The surface that this binder covered on its target, a UDP-glycosyltransferase domain-containing protein from Pentapetalae, was built mostly from helices. It offered a patch of aromatic and aliphatic side chains bordered by charged residues. The binder was a 74-residue miniprotein of three helices. All structures and outcomes here were computed, and none was checked by experiment.

Target sequence: MAASLNVPSVLFLTPGAAAVGPLVRSPETETEHLEIMDWLNSKERCSTVFASFGTEYFLSKEETEELALGLELSKVNFLWVVRFPVGQNMKLEEALPKGFLERVGNRGKVVQGWAPQLTILSHWSIGGFVSHCGWSSVMEGLKLGVPIIGMPMHLDQPLNAKLIVDAGVGEEVVRDKNGNVDRHEVAKVVREVVAEKSGQRLRKKAREFSEIMKSNGEKEIDEAVNELLNLCKPITRQDSVEMLY

Starting binder sequence: MHDFILLIKLFNVKVKRHKRHKKNGDTKKAAEDAKDMKAVASKLLSLIYAAVGNDEKKRKRARKLVLDQLKKNL

Predicted starting complex, target first:
């Protein structure tokens, strides 16, 4: 399946690609988009983290609590997309620590269900991306020059988080010895990436990766990329004789 | 295309770390880097296999290209 390799931004605009949200867009989605962008527009440059964990896994109650209180302790602005399993009748206040929304006030915004992830990540106020480190999310963050705050959960996410740290384009929120999320580790890593001097180096390196992905990477790896691209092209009599115009 | 470029870049980061740790005699970290290089190579092959489907000639060529790069740098 090669669709995501050869269809640039269009796949990121449709359900099921690297976006977070439902398969079907609705009028409510446009209203939510405007509210999110208005909120982001009120924030200082690189002052805010975006938190999203993909569509395949739901945070446990304990994980949700530790993340929420860690974001609160960080004193960093945050925009957090929260999802619940289908059929659960739950309000955000019931899923979040008591008083959390009141305590964070306008410093935090919590959105249920769906958010325009690429649009958010491209916003100048976003200085970090709290992510499970699914490959699509890593691609989106780095393509847009946003350092990753990794909270891997399963599949290849632990490897992806390690690669991001080794490349200097992110940091990992390390779980405790029992495998639990710790609010103080969340707060520490979020501050290191967004608020502290060390985060400037991460953002610089992430921008370097972004530039390589856009232009210089093709020149540096043109021969290997060309061979890989040729392997991925569909073979038809017409395609094998004429190049696409 | 961006997926391949990123994976190749990440592979090269591990190659550089691997060579540095080998030079410094840090055999444990060098072994970790080698394991990670193999994991990234496997990831790249998975992306290529998804793109080419069950075309055995293309799969075989892709394995050769990726394994040759892995062998060269280990």
């Amino acid at each position: 399946m090669a669709a995501s390799l050869n269809v640039p931004s269009v796949l990121f605009l449709t359900p099921g690609a690297a976006a977070v949200g439902p398969l079907v867009r609705s009028p409510e989605t446009e209203t939510e988009h405007l509210e999110i962008m208005d909120w982001l527009n009120s924030k200082e440059r690189c002052s805010t983290v975006f938190a999203s964990f993909g569509t395949e896994y739901f945070l446990s109650k304990e994980e949700t609590e530790e993340l929420a209180l860690g974001l609160e302790l960080s004193k960093v602005n945050f925009l957090w997309v929260v999802r619940f399993p289908v059929g659960q009748n739950m309000k955000l206040e019931e899923a979040l620590p008591k008083g959390f929304l009141e305590r964070v006030g306008n410093r935090g915004k919590v959105v249920q269900g769906w958010a325009p992830q690429l649009t958010i990540l491209s916003h100048w106020s976003i200085g970090g991306f709290v992510s499970h480190c699914g490959w699509s999310s890593v691609m989106e963050g780095l393509k847009l020059g946003v350092p990753i705050i990794g909270m891997p959960m399963h599949l290849d996410q632990p490897l992806n988080a390690k690669l991001i740290v080794d490349a200097g384009v992110g940091e990992e929120v390390v779980r405790d010895k029992n495998g639990n999320v710790d609010r103080h580790e969340v707060a520490k890593v979020v501050r290191e990436v967004v608020a502290e001097k060390s985060g400037q180096r991460l953002r610089k390196k992430a921008r370097e990766f972004s530039e390589i992905m856009k232009s210089n990477g093709e020149k540096e790896i043109d021969e290997a990329v060309n061979e890989l691209l040729n392997l991925c092209k569909p073979i038809t009599r017409q395609d094998s004789v004429e190049m696409l115009y | 295309m961006h997926d391949f470029i990123l994976l190749i870049k990440l592979f090269n980061v591990k190659v550089k770390r691997h060579k540095r740790h080998k030079k410094n005699g840090d055999t444990k970290k060098a072994a970790e880097d080698a394991k990670d290089m193999k994991a990234v190579a496997s990831k790249l092959l998975s992306l290529i296999y998804a793109a080419v489907g069950n075309d055995e000639k293309k799969r075989k060529r892709a394995r050769k290209l990726v394994l040759d790069q892995l062998k060269k740098n280990l």

Each trial introduced one or more mutations into the template, the best design up to that point. Mutations always refer to the binder.

## Trial 1: D3N + K43R

Binder Asp3 rested against target Met139, while Lys43 formed a salt bridge with target Asp156 and a hydrogen bond to Asn160. Of the template and the D3N + K43R variant, the template was predicted to bind better. The variant could not be placed reliably, so the cost of either conservative change remained unclear.

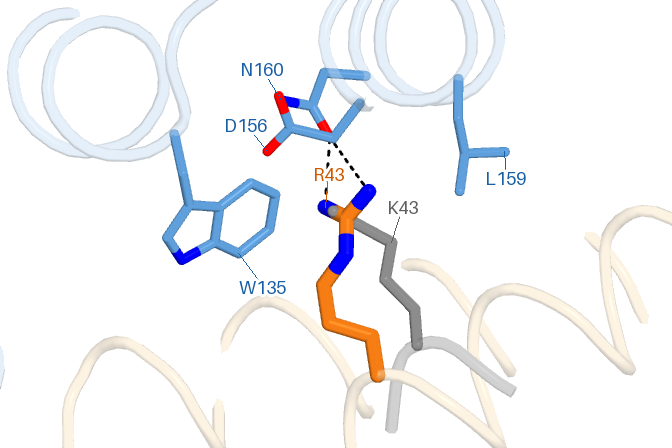
K43R with target Trp135, Asp156 and Asn160, showing the old side chain in gray, the new one in orange and the target residues in blue. In every panel, a dashed line is a polar contact in that particular model; the text counts only contacts that most of the models share.

## Trial 2: D3Q + R61E

This pair replaced Asp3 again, along with Arg61, which paired with target Glu227 and touched Leu231. With D3Q + R61E in the sequence, predicted affinity was lower. No dependable model of the complex emerged, but a glutamate facing Glu227 could have turned attraction into repulsion.

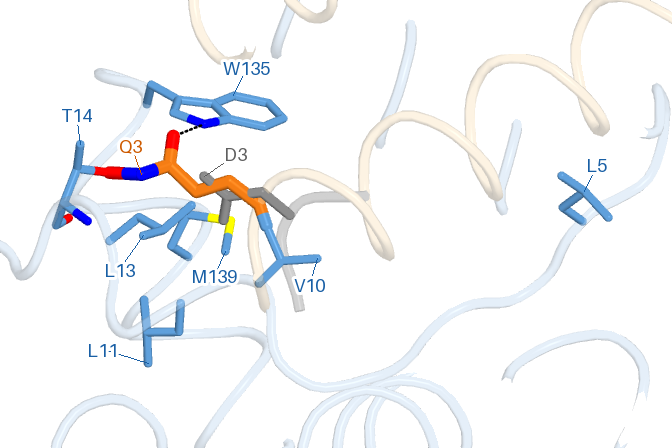
D3Q with target residues including Trp135 and Met139.

## Trial 3: E32W

Glu32, on the binder's second helix, had no steady contact with the target. In this binder, E32W sharply reduced predicted binding. The variant had no well-defined bound position, and the original contacts did not explain the loss.

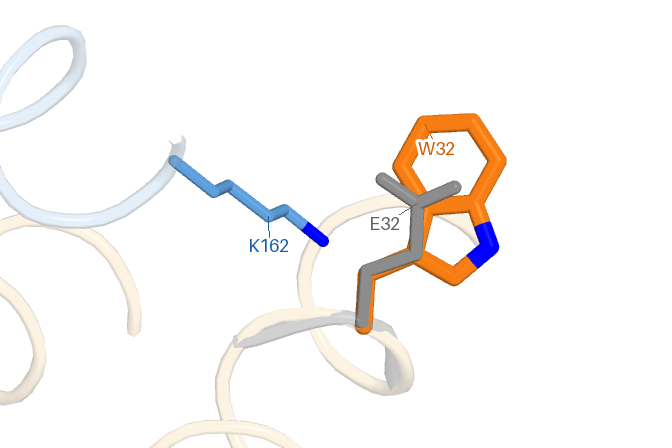
E32W laid onto the template's pose, with target Lys162.

## Trial 4: D36T

Binder Asp36 formed a salt bridge with target Lys162 but also lay near the like charge of Asp166. For modelled binding, D36T was strongly detrimental. Threonine's contacts could not be established, though losing the salt bridge may have outweighed any relief from repulsion.

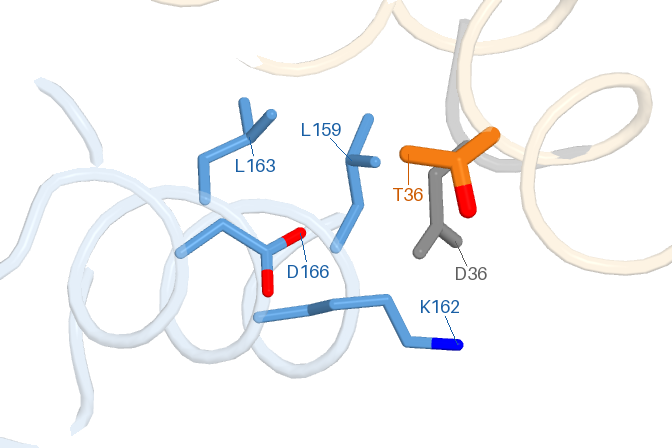
D36T with target Leu159, Lys162, Leu163 and Asp166.

## Trial 5: L6H

Binder Leu6 nestled among target Trp135, Met139, Leu142, Phe209 and Met213. Against the template, the L6H variant was predicted to be much the weaker binder. It found no convincing placement, probably because a polar imidazole is costly to bury among side chains that offer few hydrogen-bond partners.

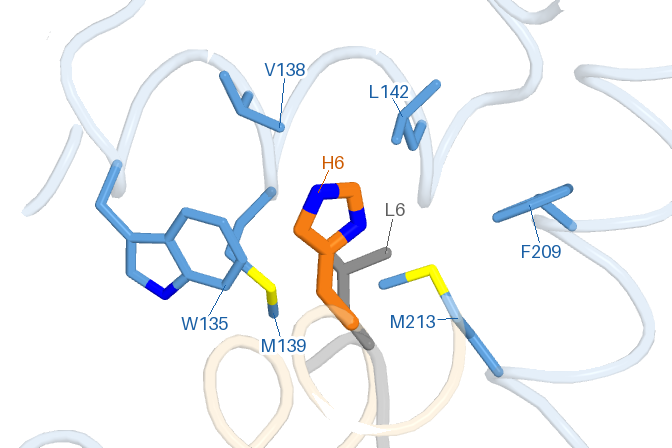
L6H laid onto the template's pose, with target Trp135, Met139, Leu142, Phe209 and Met213.

## Trial 6: D3P + F4V + A51L

In the template, Asp3 touched target Met139, Phe4 met Leu228 and Cys232, and Ala51 also met Cys232. Introduced together, D3P + F4V + A51L were a major setback for predicted binding. The new contacts were uncertain. Proline might have disturbed the start of the first helix, or the two size changes might have spoiled the fit around Cys232.

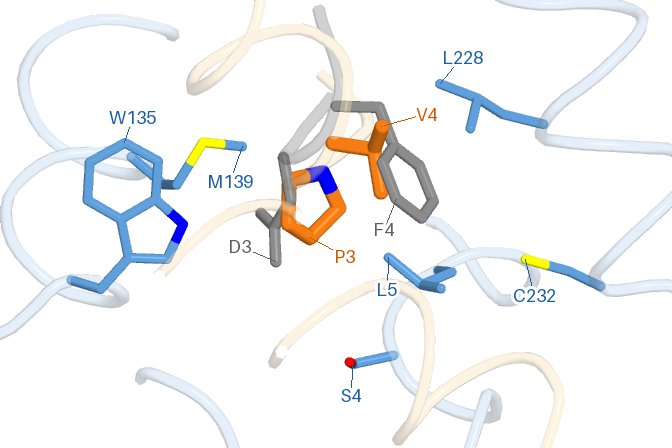
D3P + F4V laid onto the template's pose, with target Trp135, Met139, Leu228 and Cys232.

## Trial 7: R17A + K58A

Binder Arg17 formed a salt bridge with target Asp166, and Lys58 lay against target Leu231 and Ile235. Between the template and the R17A + K58A variant, the prediction favored the template by a wide margin. No reliable complex was obtained. Alanine was presumably too short to replace either interaction, although the two losses could not be separated.

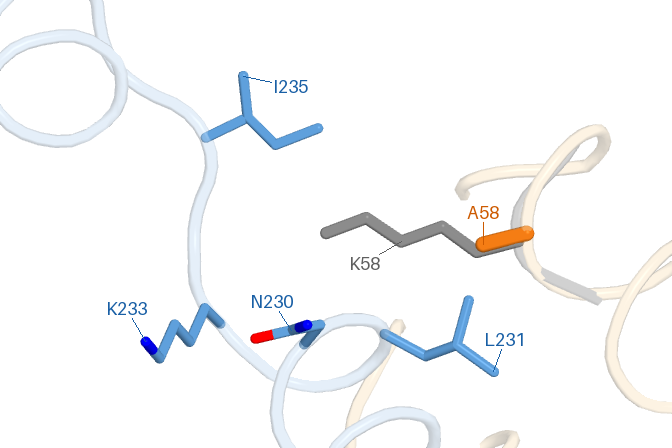
K58A laid onto the template's pose, with target Leu231 and Ile235.

## Trial 8: L10F

Binder Leu10 touched target Trp135 and Leu163. Once L10F was in the sequence, computed affinity was much higher, and the variant became the template. Phe10 kept both contacts and also reached target Ala167 and Phe209, while binder Lys9 gained a salt bridge with target Glu220. The larger ring probably filled hydrophobic space that leucine had left open.

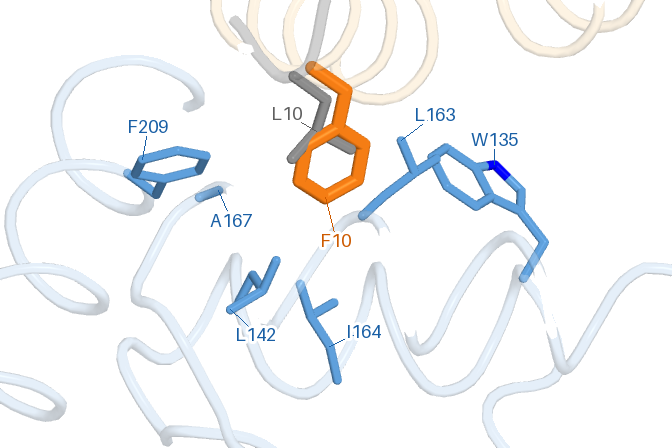
L10F with target Trp135, Leu163, Ala167 and Phe209.

## Trial 9: H2L + D3I

In the new template, His2 made hydrogen bonds to target Lys143 and the backbone of Met213, while Asp3 made one to Trp135 and touched Met139. H2L + D3I greatly reduced modelled binding. Leu2 touched only Lys143, and Ile3 lay against Trp135 and Met139. The binder shifted, separating its Ile5 from target Ile212 and its Leu6 from Leu142 and Met213. The lost hydrogen bonds may have helped seat the first helix in this template.

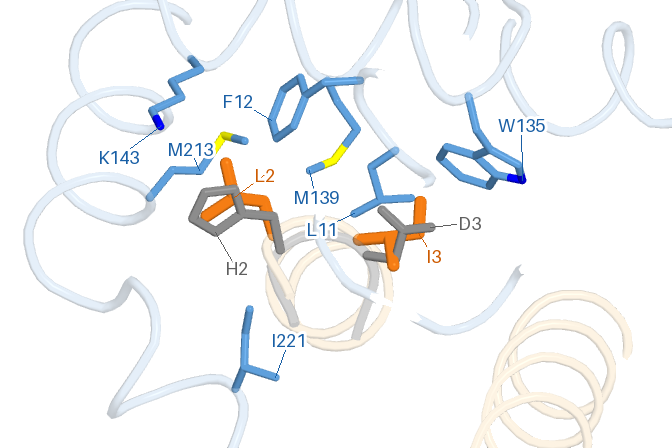
H2L + D3I with target Trp135, Met139, Lys143 and Met213, the old binder laid onto the new pose.

## Trial 10: L7W + K58I

Binder Leu7 contacted target Trp135, and Lys58 contacted target Leu231. As far as predicted binding went, L7W + K58I was detrimental. Trp7 reached Leu163 as well as Trp135, but Ile58 had no steady partner. The binder moved, gaining some contacts while losing others, including those of its Ile5 with target Ile212 and its Ile8 with Val225. The bulky indole may have displaced the helix, though neither mutation was tested alone.

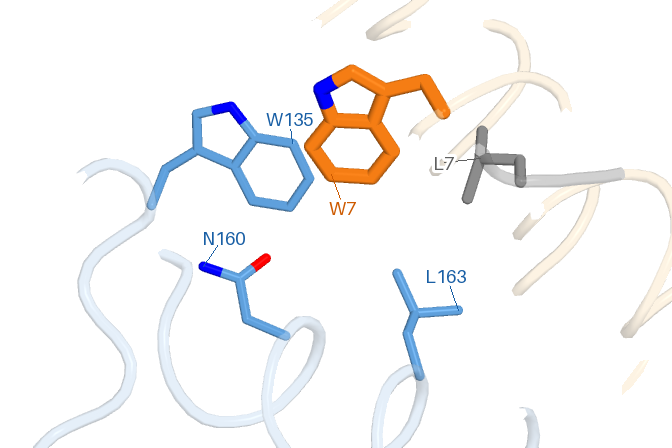
L7W with target Trp135, Asn160 and Leu163.

## Trial 11: D3L + R61L + L65E

Binder Asp3 was hydrogen-bonded to target Trp135, Arg61 paired with Glu227, and Leu65 lay against Glu227 and Leu228. Compared with the template, the D3L + R61L + L65E variant was expected to bind far more weakly. It docked differently, with Leu3 on Trp135 and Met139, Leu61 lacking a steady contact, and Glu65 against target Leu5. Removing a positive charge and adding a negative one near Glu227 plausibly disfavored the original arrangement.

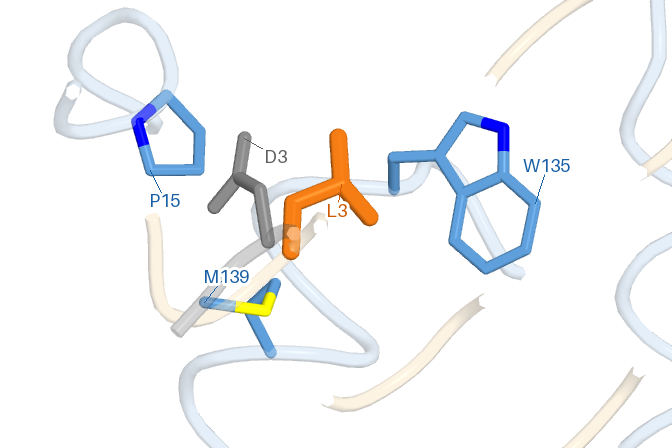
D3L with target Pro15, Trp135 and Met139, the old binder laid onto the new pose.

## Trial 12: D3Y + K14T + R61K

Besides Asp3 and Arg61, the partners of target Trp135 and Glu227, this trial replaced Lys14, which touched target Leu163 and paired with Asp166. In this binder, D3Y + K14T + R61K was a large setback for computed binding. The bound geometry was unresolved. Threonine could not supply the salt bridge, and tyrosine may have crowded Trp135, but no single cause was isolated.

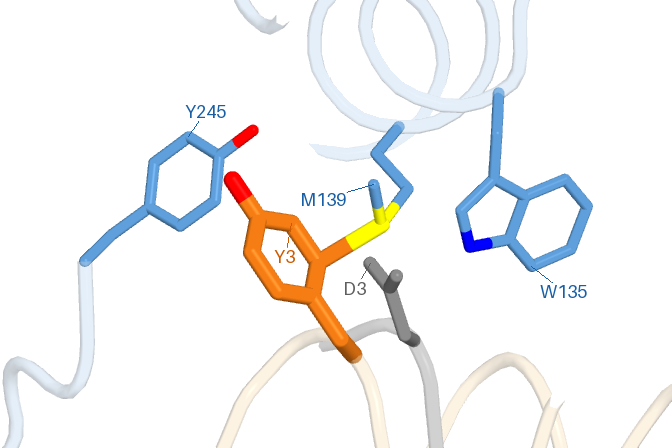
D3Y with target Trp135, Met139 and Tyr245.

## Trial 13: H2S + F10K + R17K

Binder His2 bonded to target Lys143 and Met213, Phe10 sat among Trp135, Leu163, Ala167 and Phe209, and Arg17 paired with Asp166. Of the template and the H2S + F10K + R17K variant, the template was by far the better predicted binder. The variant gave no trustworthy pose. Burying a lysine charge in the hydrophobic pocket seemed the likeliest penalty, although the other mutations may have contributed.

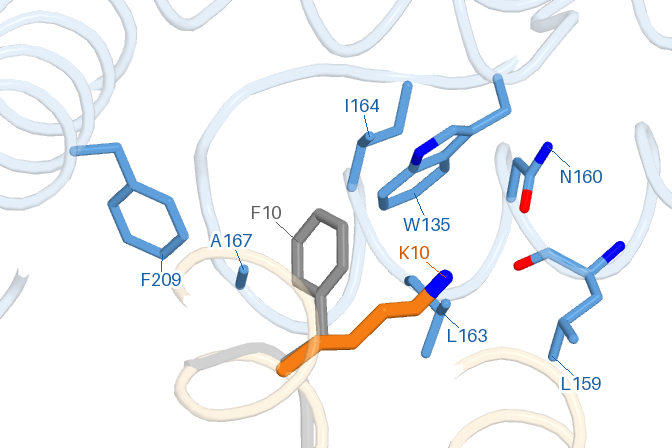
F10K laid onto the template's pose, with target Trp135, Leu163, Ala167 and Phe209.

## Trial 14: H2M + F4I

Binder His2 still held its hydrogen bonds to target Lys143 and Met213, and Phe4 touched target Leu229. With H2M + F4I in place, predicted affinity was higher, and both mutations entered the template. Met2 lay along target Lys143, Met213 and Lys214, while Ile4 and binder Met1 contacted Cys232. Packing by the flexible methionine may have offset the lost hydrogen bonds, or isoleucine may simply have fitted better.

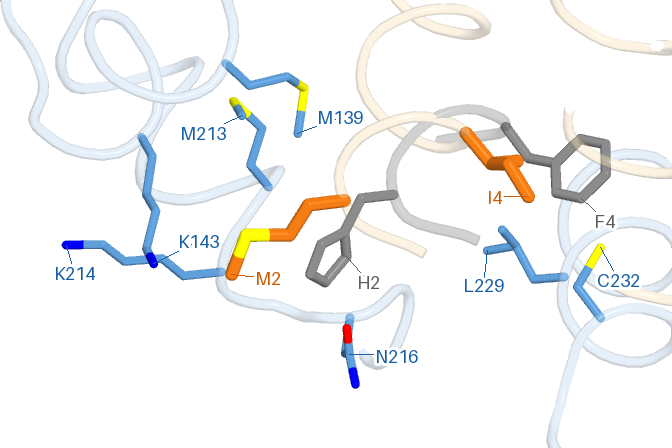
H2M + F4I with target Lys143, Met213, Lys214, Leu229 and Cys232.

## Trial 15: M2H + L7A + K9L

Binder Met2 touched target Lys143, Met213 and Lys214, Leu7 touched Trp135, and Lys9 lay across Phe209 and Ile212. Together, M2H + L7A + K9L boosted predicted binding, and all were kept. The restored His2 made hydrogen bonds to target Asn216 and the backbone of Met213. Ala7 and Leu9 retained their predecessors' partners, and binder Leu6 gained target Val138. Leucine plausibly suited its nonpolar neighbors better than lysine had, and alanine may have let the helix settle closer, but the credit could not be divided.

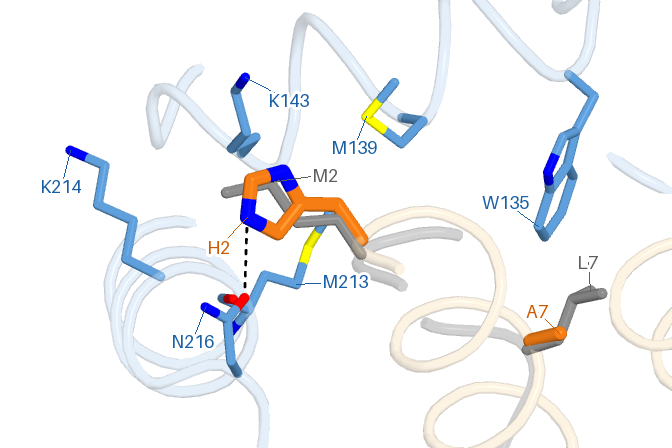
M2H + L7A with target Trp135, Lys143, Met213 and Asn216.

## What the predictions favored

The best design overall carried F4I + L7A + K9L + L10F. Its interface was modelled with confidence, and it was predicted to bind far better than the starting design.

Its sequence was: MHDIILAILFFNVKVKRHKRHKKNGDTKKAAEDAKDMKAVASKLLSLIYAAVGNDEKKRKRARKLVLDQLKKNL

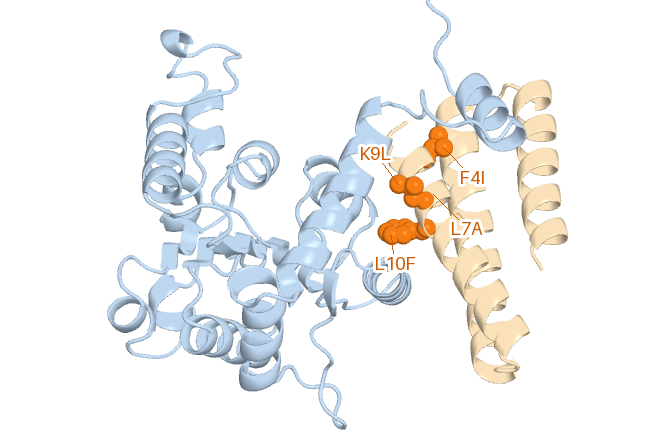
The whole final complex, with the target in pale blue, the binder in pale orange and the side chains that differ from the start as orange spheres.

The predictions favored a nonpolar face on the binder's first helix, centered on leucine at position 6 and phenylalanine at position 10, both against target Trp135 and Phe209. L10F was the only gain traced to a single mutation. Isoleucine at 4, alanine at 7 and leucine at 9 were favored in combinations, and position 2 accommodated histidine or methionine.

Around this core, the favored designs kept complementary charges: binder Lys14 and Arg17 with target Asp166, Asp36 with Lys162, Lys43 with Asp156, and Arg61 with Glu227. Of these, only Asp36 was tested alone.

The predictions argued against polar or charged side chains at binder positions 6 and 10, tryptophan at 32 and, less certainly, tryptophan at 7 or acidic residues facing target Glu227. They also favored keeping binder Asp3, since every variant that replaced it fared worse, though always alongside other mutations.